Interviewer: The target is a DUF1697 domain-containing protein from Fundicoccus ignavus: MGYILLLRAINVGGRNRVVMAELKQQLADLGFTQVISYINSGNLIFNSTLDRHQTRHTIQNMFQDFYDFELPFALISVTDFRQEYENLPDWWFLDNFYRQNILFFLPAYFDTKPFELMEPAGERIHFGNLAVYWAVLDEMTYKRSSYVKITGDAFYKQVTIRNLNTLKKLYELSENY

The starting design is a 63-residue minibinder: MEELRDLADEKYWHLLSAAADKGVTNSEDMKSVRKMYFEVLDNGTEEEIDEFIKVLDEIMDKL

Here is the predicted structure of the unmutated complex.
């Protein structure tokens, strides 16, 4: 089964360094196949013969063996990812937003209540099964965006964030899985 | 260029995540880098985006 691996808070500064060539080899050594990555910010796709729960456990154990820092991640089946992408609301695919971000859930709880109570002017929000999909119409609204400011630090611990182009790249690359 | 811009964008969010883990998302350094993010990501040259990435790395190392 195909899986997408999304790392959080890596490869900025000298700390929490994850070398993509080494990570791909570590995943291959676990028996995963067709291991690819997009840029060095922790976007990987691979095949596993294990189910999602077993695949996650195997990766968590390997991370504890090879990395001396916490390495939070999301693990999403390609099937679920492609289904959610293809069922996104029509407005998501309009070419009229200043910014679109995807806030992928880490395996811990995600609390969407701060977003459910707010739909500020100039912002659109879709709550998916795998992520929150956020769009803002203009730069002024983005600078004032409540989601960037909402709940502060606790919110950002529950997600790993990507831009629209990376989402599209993952959709294209996952076609072969 | 597309990959460089995506890298800079995602490194910014990775820095924000690291700042959140330390409870400092509203520091003066984080406010400064957010302003650069708006100014550089859409309209910056490759050199300006490379410089922004260096600033992200410097701020991370101070956290």
């Amino acid at each position: 089964m195909g899986y997408i691996l999304l790392l959080r808070a890596i490869n900025v500064g000298g700390r929490n360094r994850v070398v993509m060539a080494e990570l791909k080899q570590q995943l291959a050594d676990l028996g995963f196949t067709q291991v690819i990555s997009y840029i060095n910010s922790g976007n990987l796709i691979f095949n596993s013969t294990l189910d999602r729960h077993q695949t996650r456990h195997t990766i968590q154990n390997m991370f504890q063996d090879f990395y001396d820092f916490e390495l939070p991640f999301a693990l999403i089946s390609v099937t679920d990812f492609r289904q959610e992408y293809e069922n996104l609301p029509d407005w998501w695919f309009l070419d009229n937003f200043y910014r679109q971000n995807i806030l992928f859930f880490l395996p811990a709880y995600f609390d969407t209540k701060p977003f459910e109570l707010m739909e500020p002017a100039g912002e659109r929000i879709h709550f998916g099964n795998l992520a929150v999909y956020w769009a803002v119409l203009d730069e002024m609204t983005y600078k004032r965006s409540s989601y960037v400011k909402i709940t502060g630090d606790a919110f950002y611990k529950q997600v790993t964030i990507r831009n629209l182009n990376t989402l599209k790249k993952l959709y294209e690359l996952s076609e072969n899985y | 260029m597309e990959e460089l811009r995506d890298l800079a964008d995602e490194k910014y969010w990775h820095l924000l995540s690291a700042a959140a883990d330390k409870g400092v998302t509203n520091s003066e350094d984080m406010k400064s880098v957010r302003k650069m993010y708006f100014e550089v990501l859409d309209n910056g040259t490759e050199e300006e985006i490379d410089e922004f990435i260096k600033v992200l790395d410097e701020i991370m190392d101070k956290l």

Where do they meet?

Designer: The binder's first helix lies across the target's Arg8 to Val12 stretch, Tyr38 to Asn43, and Ile161 to Thr166. Its second helix reaches the target's Tyr142, and its third meets the loop around Gly13. All structures here are computed, and every verdict on binding comes from them, with nothing measured. Each round compares one mutation with the reference, the best design so far.

Interviewer: The binder's Asp42 hydrogen-bonds to the target's Tyr98 and forms a salt bridge with Arg99. Is D42N favourable or unfavourable?

Designer: Neither; the prediction looks neutral. Asn42 rests against Tyr98 and hydrogen-bonds to Arg99, so an uncharged polar group seems adequate. The starting design remains the reference.

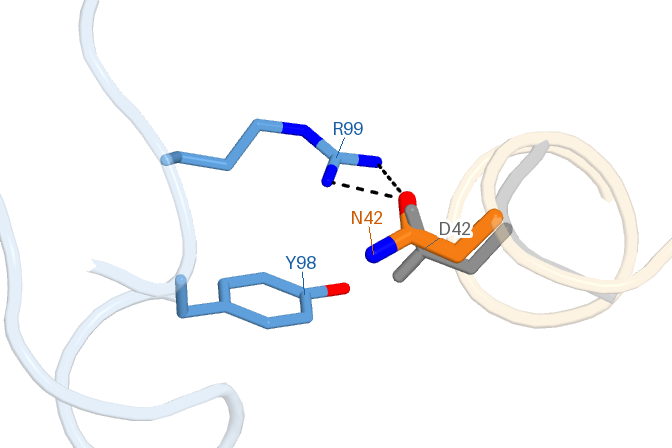
D42N beside the target's Tyr98 and Arg99, with the old side chain gray, the new one orange and target residues blue. In every panel, a dashed line is a polar contact in that particular model; the discussion ignores those that don't recur across predictions.

Interviewer: The binder's Asp21 has a salt bridge to the target's Arg8. Does D21Q reduce the hold?

Designer: No, the modelled hold is unaffected, and the reference stands. Gln21 lies against the target's Lys157 instead, while the binder's Trp13 and His14 gain contacts that may offset the lost bridge.

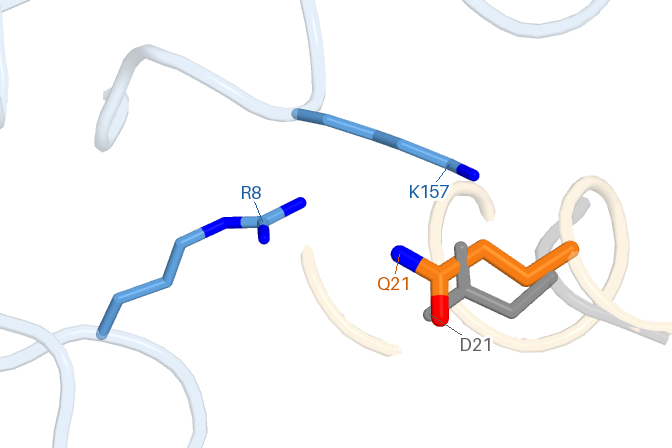
D21Q with the target's Arg8 and Lys157, the old binder laid onto the new pose.

Interviewer: The binder's Trp13 sits against the target's Tyr147 and Ile161. After W13F, does binding go down?

Designer: No, predicted binding goes up, and W13F enters the reference. Phe13 keeps Ile161 and exchanges Tyr147 for the target's Asn101, Arg162 and Asn163. The smaller ring probably settles more snugly against these strands.

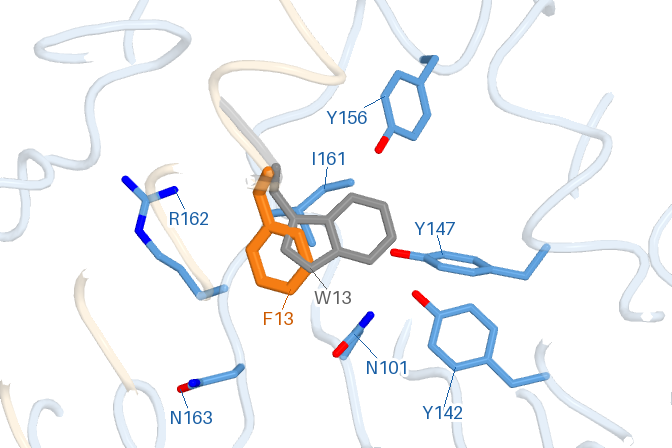
W13F among target residues including Asn101, Tyr147, Ile161, Arg162 and Asn163.

Interviewer: The binder's Glu10 hydrogen-bonds to the target's Ser41, Asn43 and Thr166, and pairs with Arg162. How would you rate E10M?

Designer: Strongly unfavourable in the prediction, so it is dropped. Met10 touches the target's Ile39, Ser41 and Arg162 but makes none of those bonds. It likely covers polar groups without giving them a hydrogen-bonding partner.

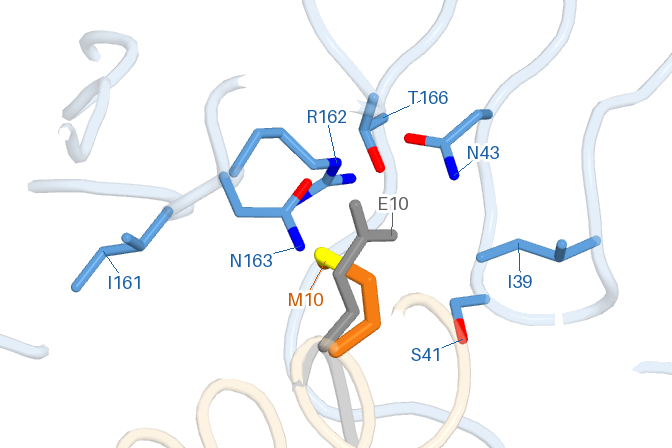
E10M with the target's Ile39, Ser41, Asn43, Arg162 and Thr166.

Interviewer: The binder's Leu7 only grazes the target's Ile39, Asn40 and Ser41. Does L7Q loosen the grip?

Designer: No, the expected grip is much the same, and Leu7 stays. Gln7 leans on Ile39, which suggests this marginal spot accepts polar and nonpolar side chains alike.

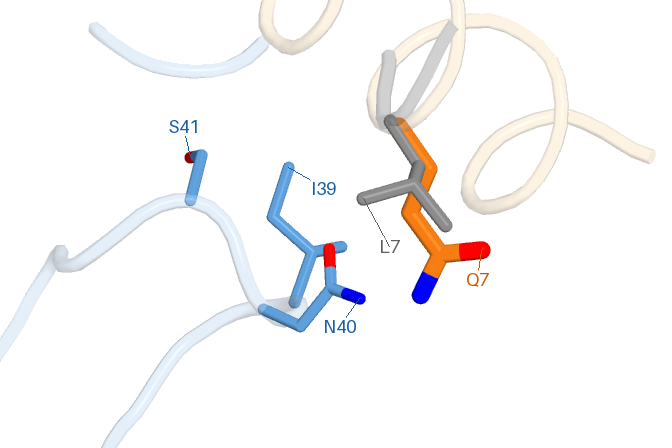
L7Q near the target's Ile39, Asn40 and Ser41.

Interviewer: The binder's Leu15 brushes the target's Val12. With L15E, does binding fall?

Designer: Yes, computed binding falls, so we keep leucine. Glu15 presses against Val12, while the binder's Lys11 loses its contact there. A charged group may be a poor neighbour for that nonpolar side chain.

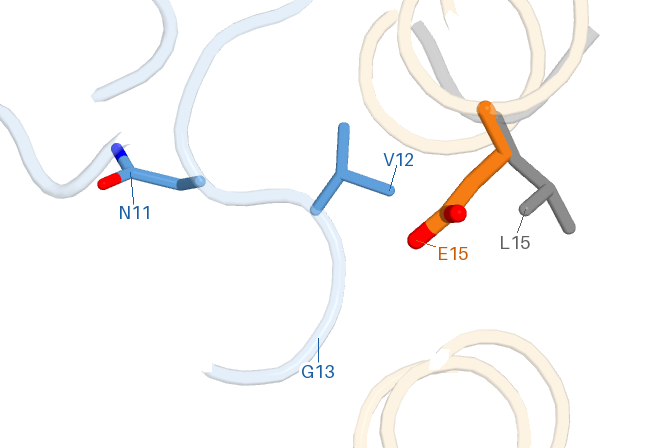
L15E beside the target's Asn11, Val12 and Gly13.

Interviewer: Take D21Q again, now with Phe13 in the binder. Asp21 still pairs with the target's Arg8. Favourable or unfavourable?

Designer: Unfavourable in this model, and Asp21 stays. Gln21 gives up the bridge and hardly reaches the target's Lys157, while the binder's Glu2, Asp6 and Asp9 each lose some packing. The cost of removing this charge apparently depends on the surrounding design.

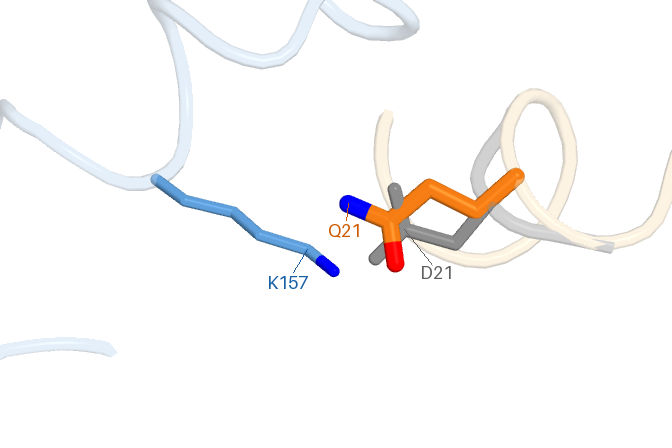
D21Q near the target's Lys157, the old binder laid onto the new pose.

Interviewer: Thr25, in a binder loop, touches the target's Thr151. Does T25L weaken the hold?

Designer: No, the predicted hold is about equal. Leu25 meets the target's Tyr156 instead, seemingly trading one peripheral contact for another. The reference is unchanged.

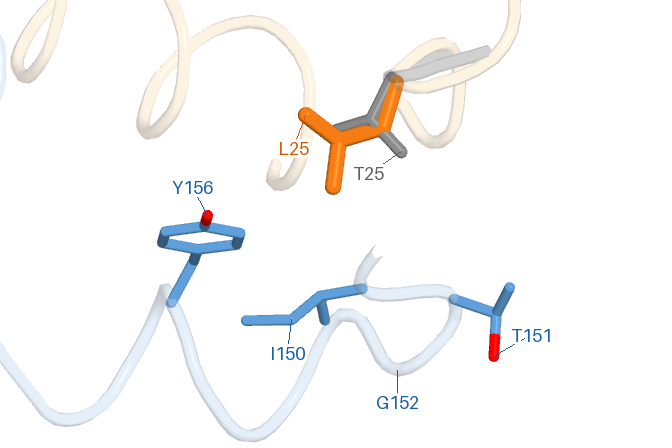
T25L with the target's Ile150, Thr151, Gly152 and Tyr156.

Interviewer: The binder's Glu3 lies on the target's Tyr38 and Ile39. Does binding drop after E3V?

Designer: No, it stays level in the model, and we keep Glu3. The shorter valine scarcely reaches either residue, so that packing probably contributes little.

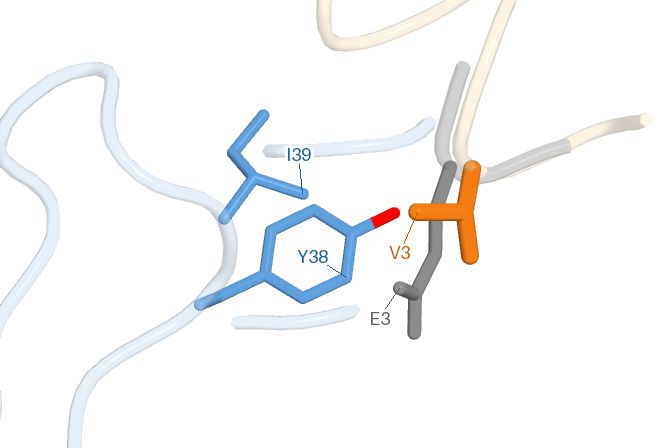
E3V beside the target's Tyr38 and Ile39.

Interviewer: Back to the binder's Glu10, bonded to the target's Ser41, Asn43, Thr166 and Arg162. Is E10Y a gain or a loss?

Designer: Neither; it is predicted to be neutral and isn't adopted. Tyr10 hydrogen-bonds to the target backbone at Ala9, Ile10 and Ser41. Unlike methionine, it offers a hydroxyl, so new hydrogen bonds can apparently make up for losing the salt bridge.

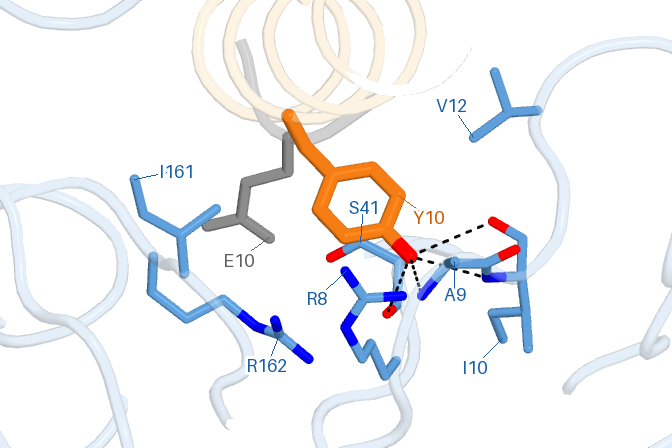
E10Y among target residues including Ala9, Ile10, Ser41 and Arg162.

Interviewer: The binder's His14 nestles against the target's Arg8, Ala9, Ile10 and Ser41, hydrogen-bonding to the backbone of Ala9 and Ser41. Does H14M reduce the hold?

Designer: Yes, the modelled hold is reduced, and His14 stays. Met14 fills much the same space and reaches the target's Val12, but both hydrogen bonds vanish. Filling this site is probably not enough without satisfying its backbone groups.

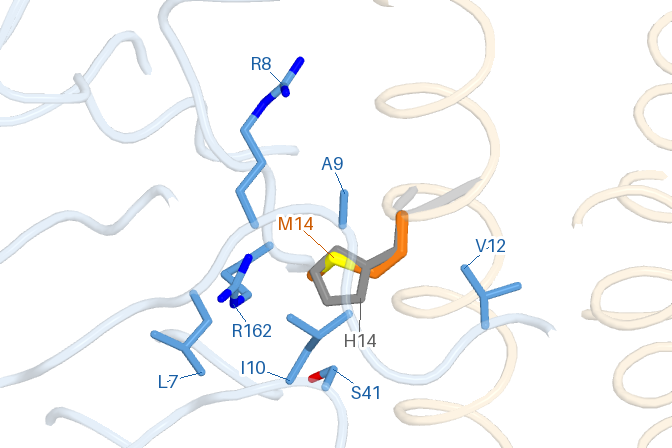
H14M with the target's Arg8, Ala9, Ile10, Val12 and Ser41.

Interviewer: The binder's Leu41 makes glancing contact with the target's Arg99. After L41K, does binding decline?

Designer: No, it is expected to stay level, leaving the reference as it is. Lys41 lies against Arg99, which loses its hydrogen bond with the binder's Tyr37. The like charges seem tolerated, perhaps because lysine can turn its tip toward water.

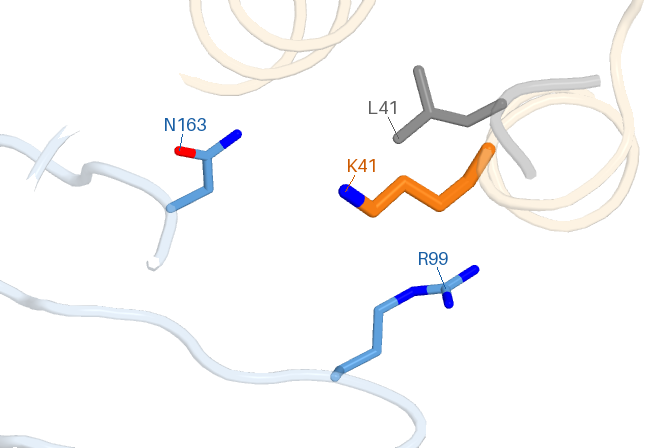
L41K near the target's Arg99 and Asn163.

Interviewer: The binder's Met60 covers the target's Val12 and Gly13, and its backbone hydrogen-bonds to Arg15. Is M60V favourable?

Designer: It is predicted to be unfavourable, so Met60 stays. Val60 keeps the same contacts, so they don't explain the result. Valine is short and branches next to the backbone, which may suit this helix poorly, and the binder's Lys11, His14 and Tyr37 lose contacts elsewhere.

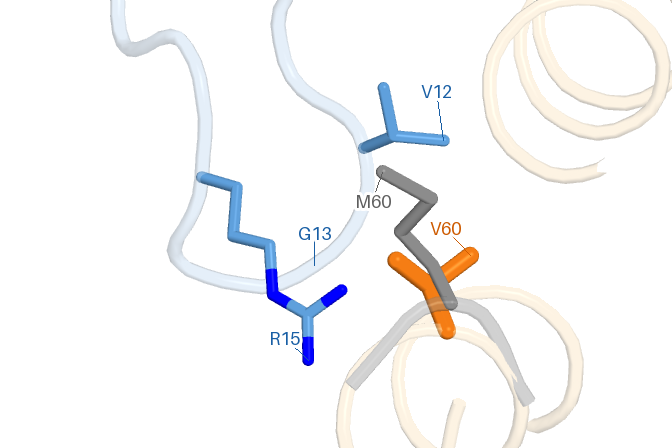
M60V against the target's Val12, Gly13 and Arg15.

Interviewer: E10D shortens the binder's Glu10, which reaches the target's Ser41, Asn43, Arg162 and Thr166. Does the grip slacken?

Designer: Yes, the computed grip is weaker, and we keep glutamate. Asp10 still bonds to Ser41 and Asn43 but loses Arg162 and Thr166. Taken with methionine and tyrosine, this suggests the position needs both length and a polar tip.

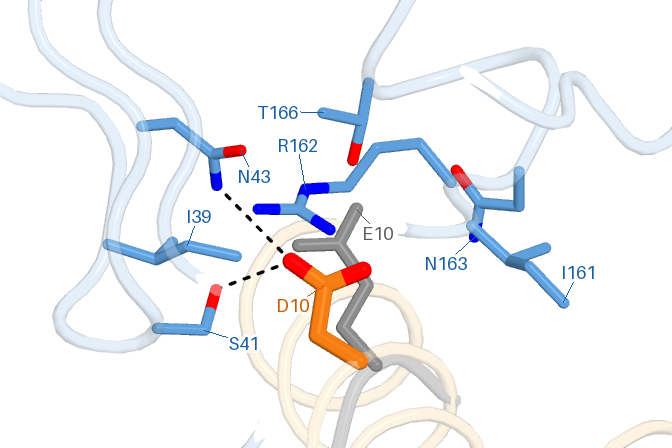
E10D with the target's Ser41, Asn43, Arg162 and Thr166.

Interviewer: The binder's Asp9 touches and hydrogen-bonds to the target's Asn163. Does binding go down with D9E?

Designer: No, predicted binding rises, and D9E joins W13F in the reference. Glu9 keeps Asn163 and adds a salt bridge to the target's Arg99, probably because the extra methylene brings it within reach. The gain comes even though the binder's Glu10 lets go of the target's Thr166.

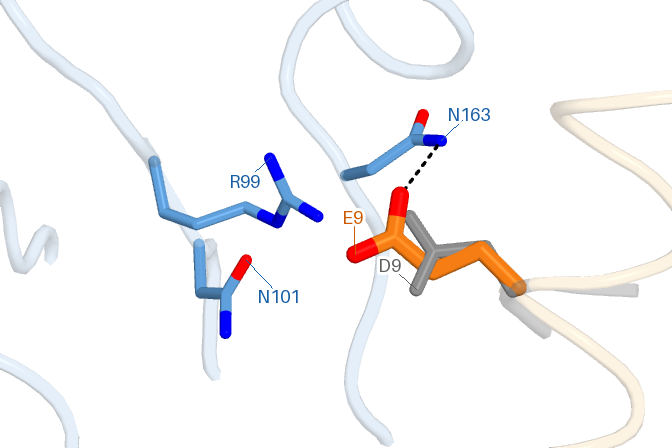
D9E beside the target's Arg99, Asn101 and Asn163.

Interviewer: In this reference, the binder's Met60 rests on the target's Asn11 and Val12, with a backbone-to-backbone hydrogen bond to Gly13. Does M60L help or hurt?

Designer: Neither, by the prediction, so methionine remains. Leu60 keeps only Asn11, while the binder's Glu10 regains the target's Thr166. Leucine is longer than valine and more at home in a helix, which may be why it is tolerated, though the references differ.

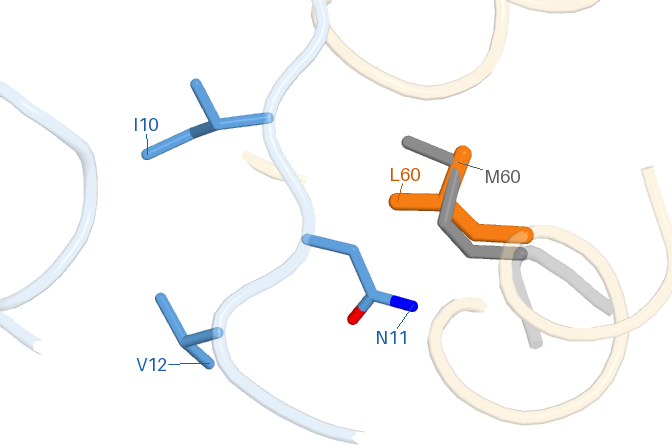
M60L with the target's Ile10, Asn11 and Val12.

Interviewer: The binder's Leu16 just skims the target's Tyr156. Does L16Y lessen the hold?

Designer: No, the modelled hold is unaffected, and Leu16 stays. Tyr16 reaches the target's Thr151 as the binder's Ala20 loses it, so the larger ring seems only to replace an existing contact.

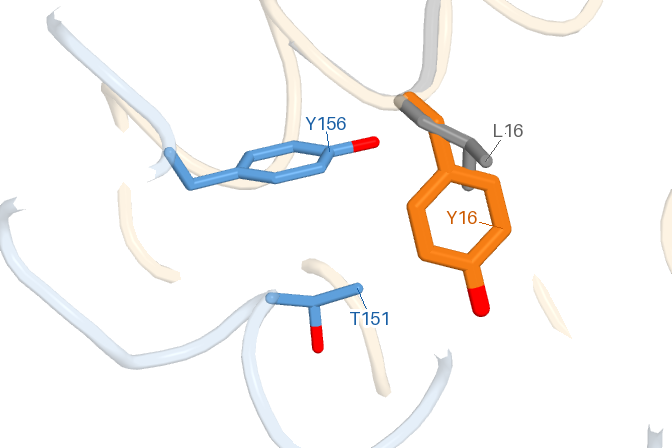
L16Y near the target's Thr151 and Tyr156.

Interviewer: The binder's Leu41 still has only faint contact with the target's Arg99. After L41Q, does binding fall?

Designer: No, predicted binding stays level, and the reference stands. Gln41 is just as loosely engaged. With leucine, lysine and glutamine all faring alike, this position probably matters little.

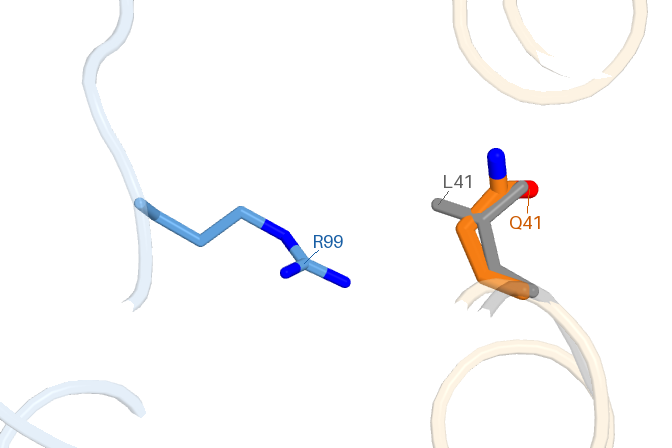
L41Q beside the target's Arg99.

Interviewer: Which design comes out best overall?

Designer: The one carrying W13F and D9E, predicted to bind far better than the start, with a confidently modelled interface: MEELRDLAEEKYFHLLSAAADKGVTNSEDMKSVRKMYFEVLDNGTEEEIDEFIKVLDEIMDKL

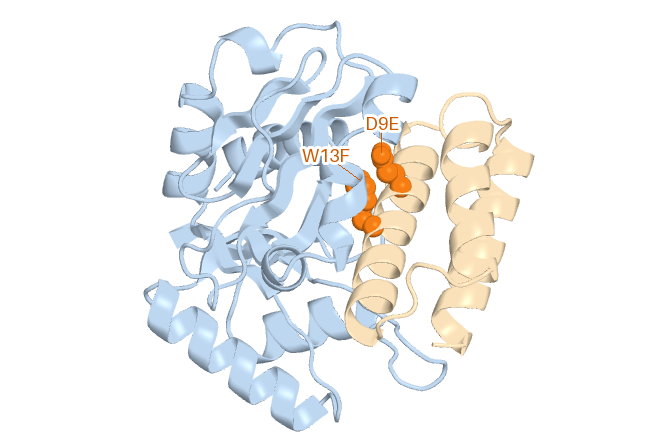
The whole final complex, target pale blue and binder pale orange, with the side chains that differ from the start as orange spheres.

Interviewer: So what does this target want from a binder?

Designer: The predictions favour a first helix whose side chains match the site in reach and hydrogen bonding. At binder position 9, glutamate links the target's Arg99 and Asn163. Position 10 wants a long side chain with a polar tip near the target's Ser41, either glutamate or tyrosine. At 13, phenylalanine suits the target's Ile161 to Asn163 better than tryptophan, and at 14, histidine satisfies the target backbone at Ala9 and Ser41.

They also favour keeping the binder's Asp21 opposite the target's Arg8 once Phe13 is present, and methionine or leucine at 60. Binder positions 3, 7, 16, 25, 41 and 42 accept the substitutions tried, without gain. What the predictions argue against is methionine in the hydrogen-bonding sites at 10 and 14, a shortened acid at 10, valine at 60, and glutamate at 15 beside the target's nonpolar Val12.